Engineer: How does a small protein cover helices lined with leucine, isoleucine and valine while also accommodating the charged and polar groups among them? That is the problem posed by this target, a signal transduction histidine kinase dimerisation/phosphoacceptor domain-containing protein from Gemmatimonas sp. SM23_52.

The target sequence is: MVEQRDITVLIVSSDAGRRERAAAALSGVGEVLQAVDMSSAVDEMSIGRPAAVLIDSTLPQDTVGSLIAAIGDPDRALLWVPELQLELLDYGVFVQIPHSASDRVLAAAVQRSVEAQRSKAEVGRAREQARRLEHVVAVVRNVHHEINSPLTAIMAETQLMLMDADQLPAEQRRSLEAIEAMGQRIRELLRQLDGLGKGQR

The starting minibinder, of 85 residues, is: SDDDDEFEREAISVLAYIFEQFARLLEEILESGNFTVEDIEKALEWFLRQLARFEKAKESGDLEALKQLKDELDDAADELMEELQ

Folding the sequences together gives this model.
């Protein structure tokens, strides 16, 4: 389960007017962080992990490239451009938002990117959970193979001794009854572990 | 003989306690809801180790080894419980 109530969005632009406009427009999407250059953007990204990074393409081209590399996942990046430019697709970032886009269009695009990232993270966690459960099931089955033989042998011997319970001191009888009760409990617990691997989604 | 009877009583008691502690470990793992493969493997290794110690003491007829194993079981299980965070 992903804790997303503290969603953050980072705006990277050297233009104070555009930065302030975008921050106001995106205030409904989440907590808005602002950076003016590569250094401040890296600082903000090191503190948190913004769900979306809006990068003003009027920053120096090497800065734009370095930011995309620092983000690591190009699906988290949106380019904010004076006009659409096909050559910017070389960065692997496919979302370009014109500077001329309305506040509503800007917010919708960033919100869609945030929601896609959230869905991707949820799928990733679900897949990791499924792999963990498959591994747990394999271990539980191995536990059954390694434990079943000695457990069954001990339970059978205990039951044979209890057939002659009248000839046993009371302390021994209680201990044998405890072994039998605990053995059945161990079997049920192992069965529950196996069922968890099969039935968890 | 009285010595053989005491040995059998102690062996049965120790075995009961090993089973009880293993059931406790498995219950804690299941109730945590957050268990890992490593948690299960550690509980299994603990159980098989205690059974091996028990069998060695039983085959040697070493009553003091059985008593020592019983005395140590609470601490060993508690230490493992703390590791199953």
């Amino acid at each position: 389960m992903v804790e997303q109530r503290d969603i953050t969005v980072l705006i990277v632009s050297s233009d104070a007017g555009r930065r302030e406009r975008a921050a106001a427009a995106l205030s409904g999407v989440g907590e808005v962080l602002q950076a003016v250059d590569m250094s401040s953007a890296v600082d903000e990204m090191s503190i948190g992990r913004p769900a979306a990074v809006l990068i003003d393409s009027t920053l120096p081209q090497d800065t734009v490239g370095s930011l995309i590399a620092a983000i690591g996942d190009p699906d988290r990046a949106l380019l904010w451009v004076p006009e659409l430019q096909l050559e910017l697709l070389d960065y692997g970032v496919f979302v370009q938002i014109p500077h001329s886009a309305s506040d509503r269009v800007l917010a919708a695009a960033v919100q869609r990117s945030v929601e896609a990232q959230r869905s991707k993270a949820e799928v990733g966690r679900a897949r990791e959970q499924a792999r963990r459960l498959e591994h747990v099931v394999a271990v539980v089955r191995n536990v059954h193979h390694e434990i079943n033989s000695p457990l069954t042998a001990i339970m059978a011997e205990t039951q044979l001794m209890l057939m002659d319970a009248d000839q046993l001191p009371a302390e021994q009888r209680r201990s044998l009854e405890a072994i039998e009760a605990m053995g059945q409990r161990i079997r049920e617990l192992l069965r529950q572990l196996d069922g968890l691997g099969k039935g968890q989604r | 003989s009285d010595d053989d009877d005491e040995f059998e009583r102690e062996a049965i008691s120790v075995l009961a306690y090993i089973f009880e502690q293993f059931a406790r470990l498995l219950e804690e793992i299941l109730e945590s809801g957050n268990f890992t493969v490593e948690d299960i493997e550690k509980a299994l290794e603990w159980f098989l180790r205690q059974l091996a110690r028990f069998e060695k003491a039983k085959e040697s007829g070493d009553l003091e080894a059985l008593k020592q194993l019983k005395d140590e079981l609470d601490d060993a299980a508690d230490e493992l419980m703390e590791e199953l965070q």

Analyst: All structures and effects here come from computation, not laboratory measurement. Each round is compared with the baseline, the best design so far. Mutations are always in the binder, and residues numbered above 100 belong to the target.

Engineer: Ala16, in the binder's first helix, touches target Ile179. What does A16M do?

Analyst: It is predicted to diminish binding. No reliable bound arrangement emerges, so we keep alanine. Methionine may be too long for the space.

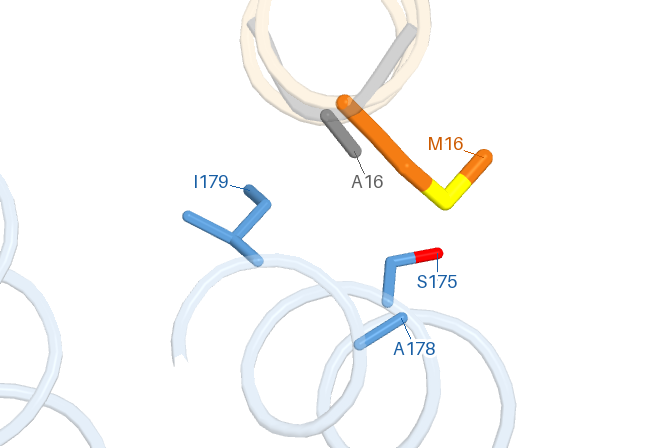
A16M beside target Ser175, Ala178 and Ile179, with the old side chain gray, the new one orange and target residues blue. Only one of the repeated predictions is pictured each time, with dashes for its possible hydrogen bonds; some don't hold up in repeat predictions, and the text doesn't count them.

Engineer: In the second helix, Phe47 rests against target Ile147. What about F47H?

Analyst: Predicted affinity falls, and the binder cannot be placed with confidence. Polar histidine probably suits that greasy neighbor less well, so Phe47 stays.

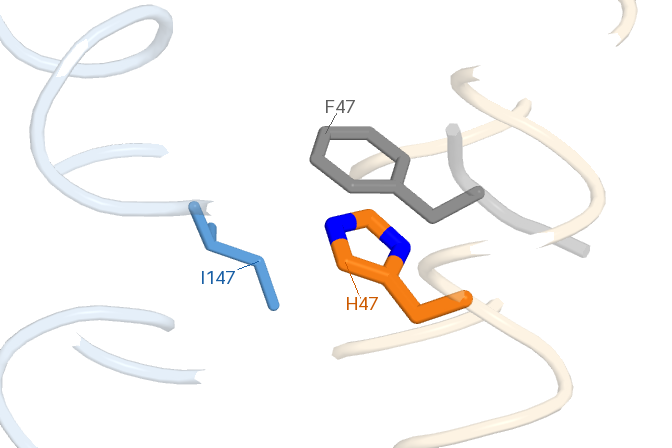
F47H beside target Ile147.

Engineer: Next is F19L/L26E/L44I. Phe19 spans target Leu151, Ile154, Ile179, Met182, Gly183 and Ile186. Leu26 meets Leu189 and Leu190, and Leu44 meets Val143 and Ile147.

Analyst: The combination is predicted to destabilize the complex and is dropped. Its geometry is uncertain. Placing glutamate's charge against leucines is a plausible cost, but no mutation is isolated.

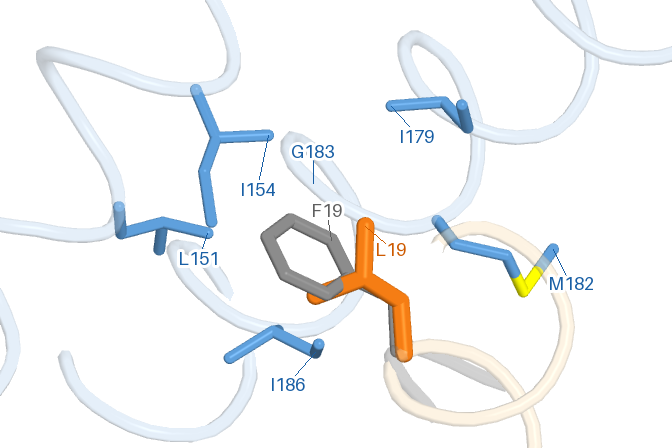
F19L among target Leu151, Ile154, Ile179, Met182 and Ile186.

Engineer: Arg9, early in the first helix, contacts target Gln172. How does R9T fare?

Analyst: It is predicted to bind far more tightly and becomes the baseline. Thr9 touches Glu171 and Gln172 and hydrogen-bonds to the latter, although binder Phe35 loses Val136. A short polar residue probably fits here with less loss of flexibility than arginine.

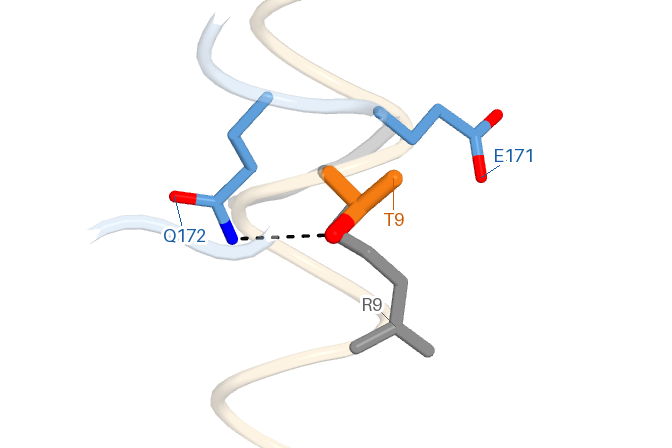
R9T beside target Glu171 and Gln172.

Engineer: And F22L, where the ring bridges target Ile147 and Ile186?

Analyst: Predicted affinity holds steady, so Phe22 stays. Leucine keeps only Ile186, while binder Leu51 picks up Pro150, possibly compensating.

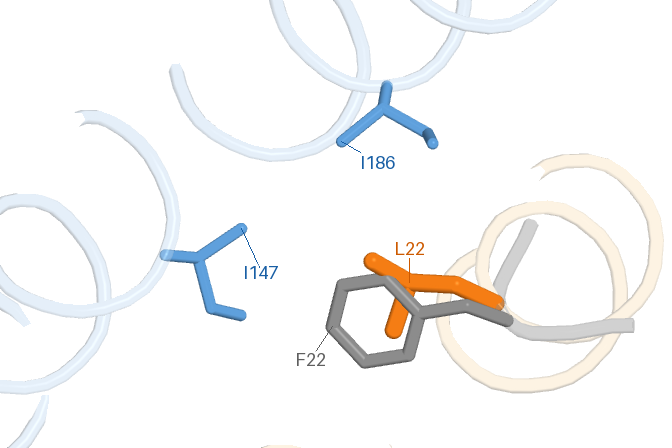
F22L near target Ile147 and Ile186.

Engineer: What of L15K/F19I/E27D? Leu15 touches target Ile154 and Ile179, Phe19 covers its broad patch, and Glu27 pairs with Arg185 and touches Leu189.

Analyst: Predicted binding is about the same, and the baseline stands. Lys15 keeps Ile179 and forms a salt bridge with Glu157, Ile19 reaches only Met182, and Asp27 retains Arg185. The new charge pair may offset lost packing.

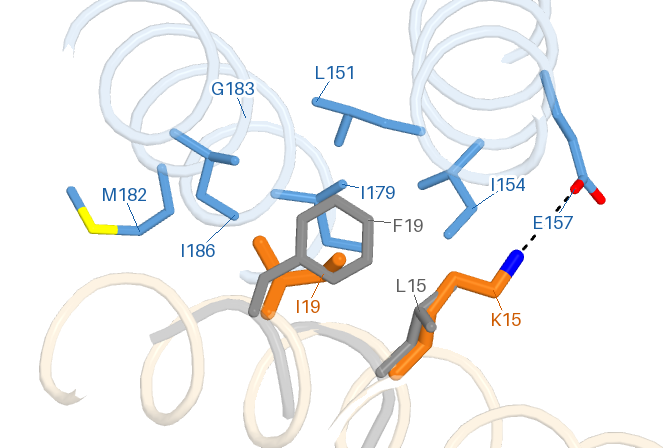
F19I and L15K with target Ile154, Glu157, Ile179, Met182 and Ile186.

Engineer: Leu30 lies against target Leu189, Gln192 and Leu193. Does L30I matter?

Analyst: Predicted affinity is essentially unchanged. Isoleucine, similarly sized and greasy, reaches the same residues, so branching seems unimportant here. Leucine remains.

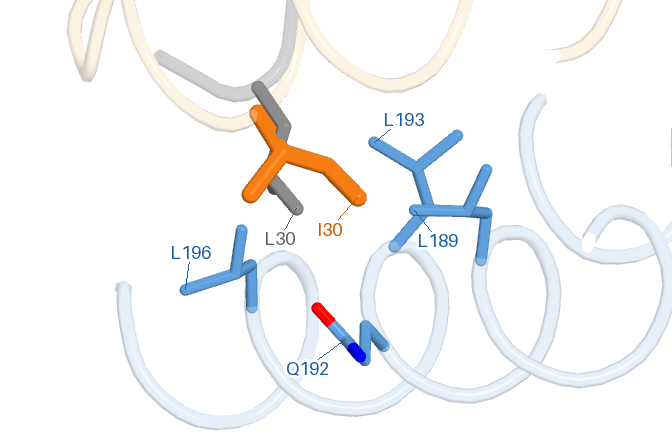
L30I with target Leu189, Gln192, Leu193 and Leu196.

Engineer: How about F19L/V37A/L44F? Besides Phe19's patch, this involves Val37 on target Val136 and Val139, and Leu44 on Val143 and Ile147.

Analyst: This round is predicted to boost binding, and all three mutations join Thr9 in the baseline. Leu19 keeps Ile179 and Ile186, Ala37 adds His135, Phe44 adds Glu146, and Phe35 regains Val136. Redistributing bulk may seat the helices better, though the credit cannot be divided.

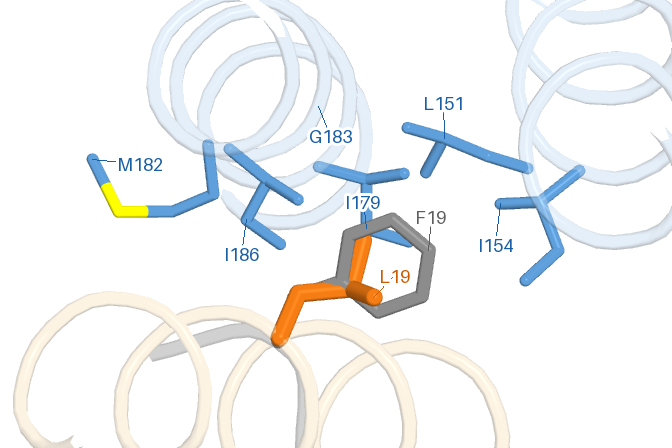
F19L with target Leu151, Ile154, Ile179, Met182 and Ile186.

Engineer: Now E8I/T9R/I40T. Glu8 touches target Gln172, Thr9 hydrogen-bonds to it, and Ile40, in the second helix, covers Val139 and Val143.

Analyst: Predicted affinity falls sharply, so none is kept. Ile8 only grazes Met161 and Gln172, Arg9 finds no lasting partner, and Thr40 loses Val143. Undoing R9T probably contributes, given its earlier effect alone, and reduced packing at position 40 may add to the cost.

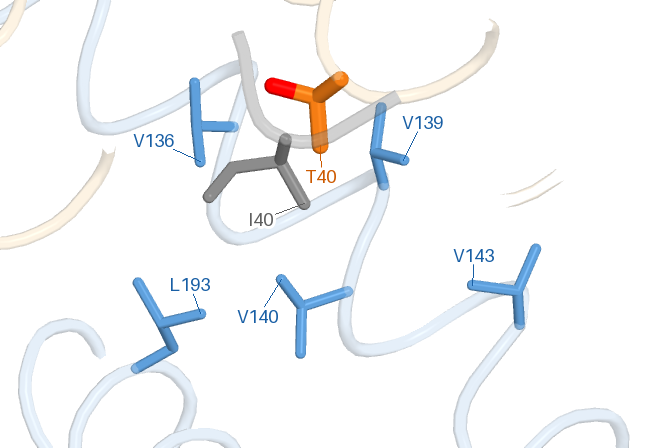
I40T near target Val136, Val139, Val140, Val143 and Leu193.

Engineer: What happens with E8R/R24D/L30K? Glu8 meets target Gln172, Arg24 has no consistent partner, and Leu30 contacts Leu189, Gln192, Leu193 and Leu196.

Analyst: Predicted binding stays level, leaving the baseline in place. Arg8 keeps Gln172, Asp24 forms a salt bridge with Arg185, and Lys30 loses Leu196 but hydrogen-bonds to Gln192. Lysine's hydrocarbon stem may partly stand in for leucine.

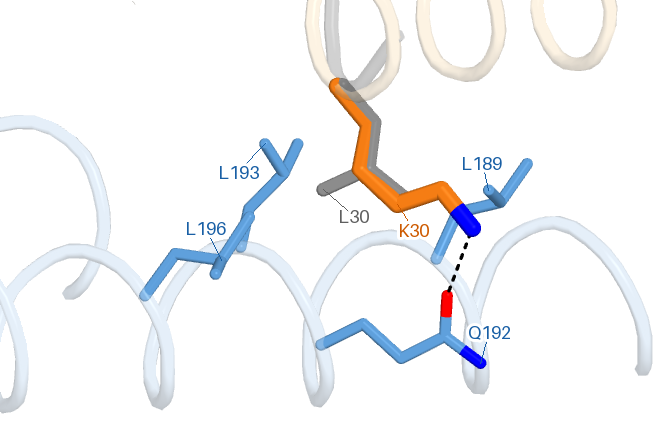
L30K beside target Leu189, Gln192, Leu193 and Leu196.

Engineer: Asp5, near the binder's amino terminus, just brushes target Gln172. What does D5E give?

Analyst: No appreciable change in predicted affinity. The longer glutamate reaches Pro169, apparently too peripheral a contact to matter, and is not adopted.

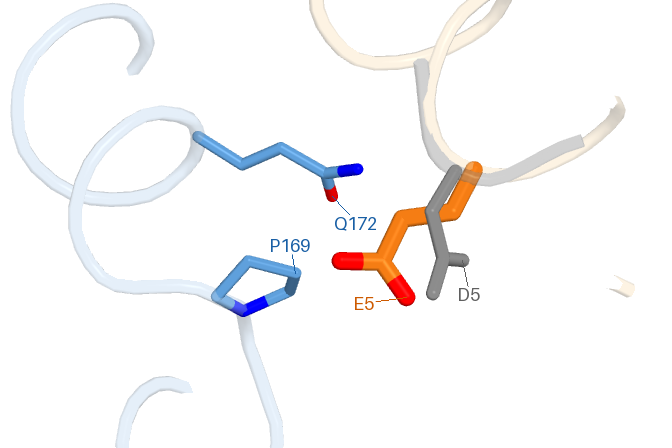
D5E near target Pro169 and Gln172.

Engineer: And L15R, replacing the leucine against target Ile154 and Ile179?

Analyst: It is predicted to bind about as tightly, so Leu15 stays. Arginine preserves both contacts and pairs with Glu157, as lysine does. The cost of stripping water from the charges may cancel their attraction.

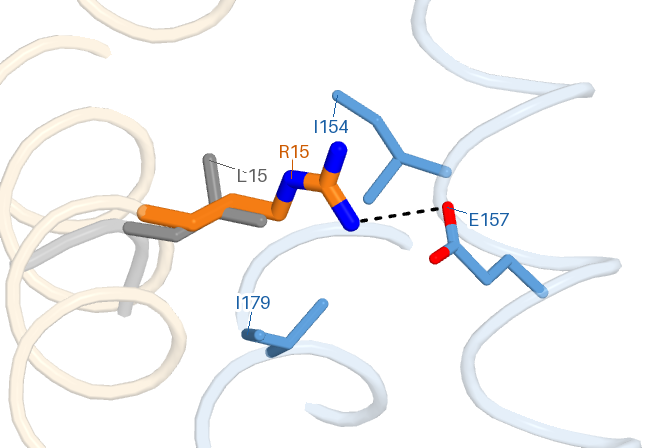
L15R with target Ile154, Glu157 and Ile179.

Engineer: Phe35, in the binder's loop, touches target Val136 and Leu193. What follows from F35L?

Analyst: The complex is predicted to be about as stable. Leucine holds only Val136, suggesting the ring's extra reach is dispensable. The baseline keeps phenylalanine.

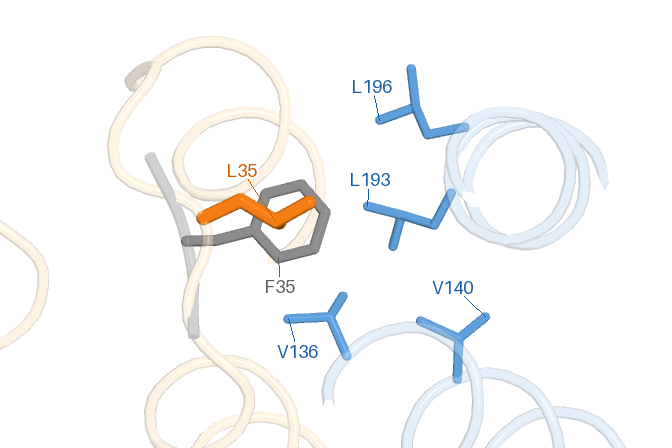
F35L among target Val136, Val140, Leu193 and Leu196.

Engineer: Consider E20Q/I40N/F44I. Glu20 lies on target Met182, Ile40 on Val139 and Val143, and Phe44 on Val143, Glu146 and Ile147.

Analyst: That design is predicted to bind much more weakly and is discarded. Gln20 keeps Met182, Asn40 trades the valines for a hydrogen bond to His144, and Ile44 loses Glu146. Poorer packing along the second helix is the likely cause, with each mutation's share unknown.

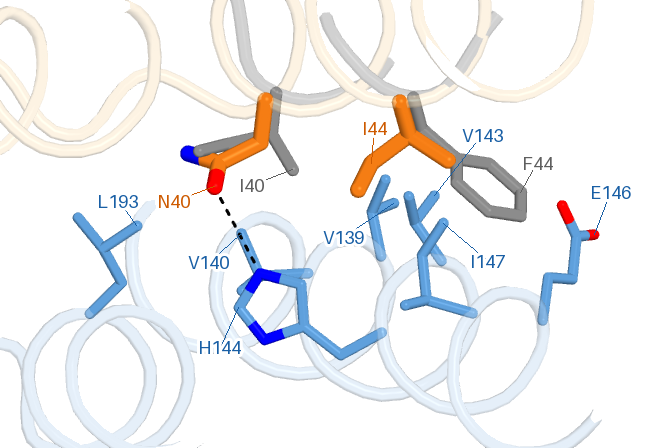
F44I and I40N with target Val139, Val143, His144, Glu146 and Ile147.

Engineer: What about D5E/F35L/E41K? Asp5 skims target Gln172, Phe35 meets Val136 and Leu193, and Glu41 touches Val139.

Analyst: Predicted affinity hardly moves, and nothing carries forward. Glu5 reaches Pro169, Leu35 makes only glancing contacts, and Lys41 still touches Val139, suggesting that contact does not depend on charge.

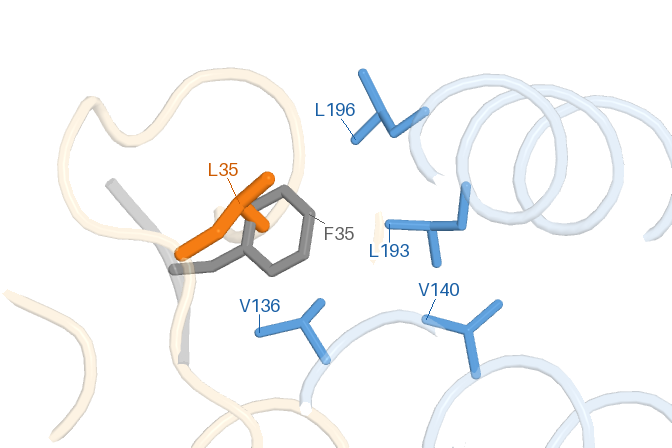
F35L near target Val136, Val140, Leu193 and Leu196.

Engineer: Ile12, in the first helix, sits against target Gln172, Ser175 and Leu176. How does I12L compare?

Analyst: Predicted binding is comparable, so isoleucine remains. Leucine loses Ser175, while a backbone hydrogen bond appears between binder Asp5 and Gln172. Either shape seems acceptable.

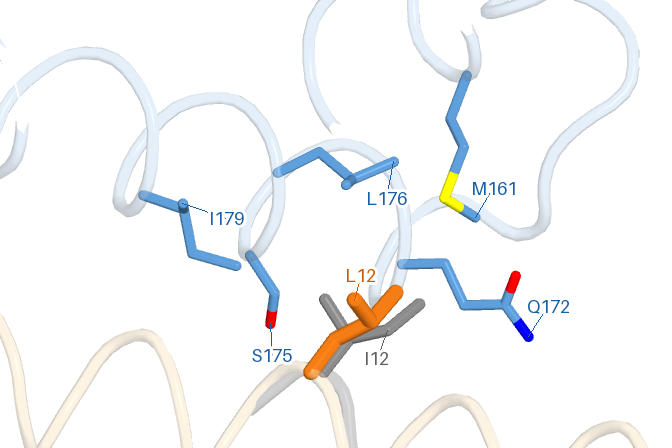
I12L with target Met161, Gln172, Ser175, Leu176 and Ile179.

Engineer: And E8F/L30I/I40D? Glu8 contacts target Gln172, Leu30 the patch from Leu189 to Leu196, and Ile40 its valines.

Analyst: Together they are predicted to diminish binding, and the baseline holds. Phe8 adds Met161, Ile30 loses Leu196, and Asp40 leaves Val139 and Val143, scarcely reaching Val140 and Leu193. Since L30I alone is neutral in an earlier baseline, suspicion falls on a carboxylate facing hydrocarbon, although Phe8 is not excluded.

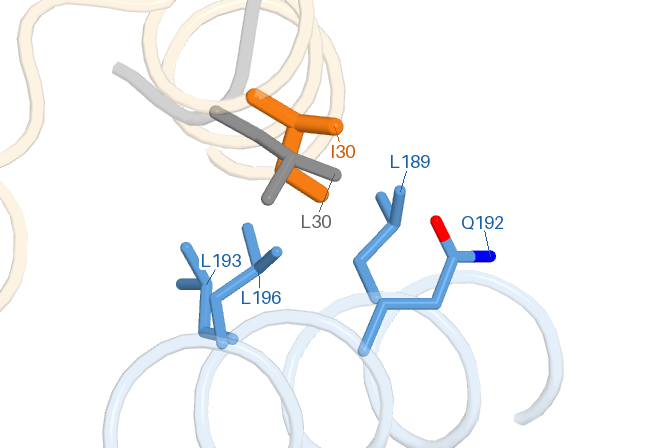
L30I beside target Leu189, Gln192, Leu193 and Leu196.

Engineer: Which design comes out best overall?

Analyst: The one carrying R9T/F19L/V37A/L44F. It is predicted to bind far more tightly than the start, with a confidently modelled interface.

Its sequence is: SDDDDEFETEAISVLAYILEQFARLLEEILESGNFTAEDIEKAFEWFLRQLARFEKAKESGDLEALKQLKDELDDAADELMEELQ

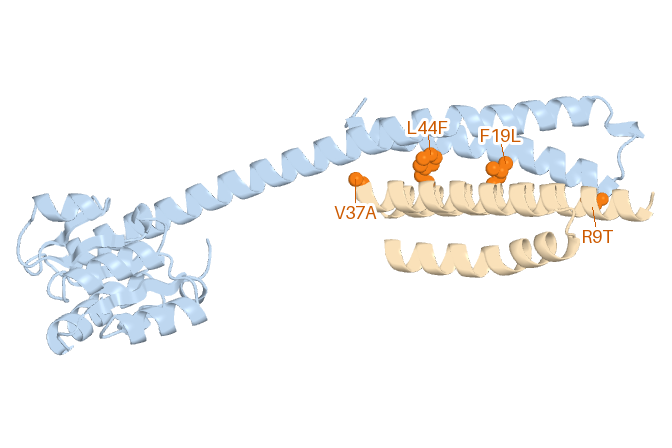
The whole final complex, with the target pale blue, the binder pale orange and side chains that differ from the start as orange spheres.

Engineer: So what does this target want from a binder?

Analyst: The predictions favor a hydrophobic face across two helices, with a short polar residue, Thr9, hydrogen-bonding to target Gln172. That is the only gain traced to a single mutation. Along the first helix, Ile12, Leu15, Ala16, Leu19, Phe22, Leu26 and Leu30 cover the target's nonpolar stripe, while Glu27 pairs with Arg185. Beyond the loop's Phe35, the favored combination has small Ala37, hydrophobic Ile40 and aromatic Phe44, facing the target from His135 to Ile147.

They argue against methionine at binder position 16 and histidine at 47. Polar residues at 40, glutamate at 26 and isoleucine at 44 also accompany predicted losses, though only in combinations. Positions 12, 22 and 35 tolerate leucine, and 15 and 30 accept long, positively charged side chains, but designs with added salt bridges show no predicted gain.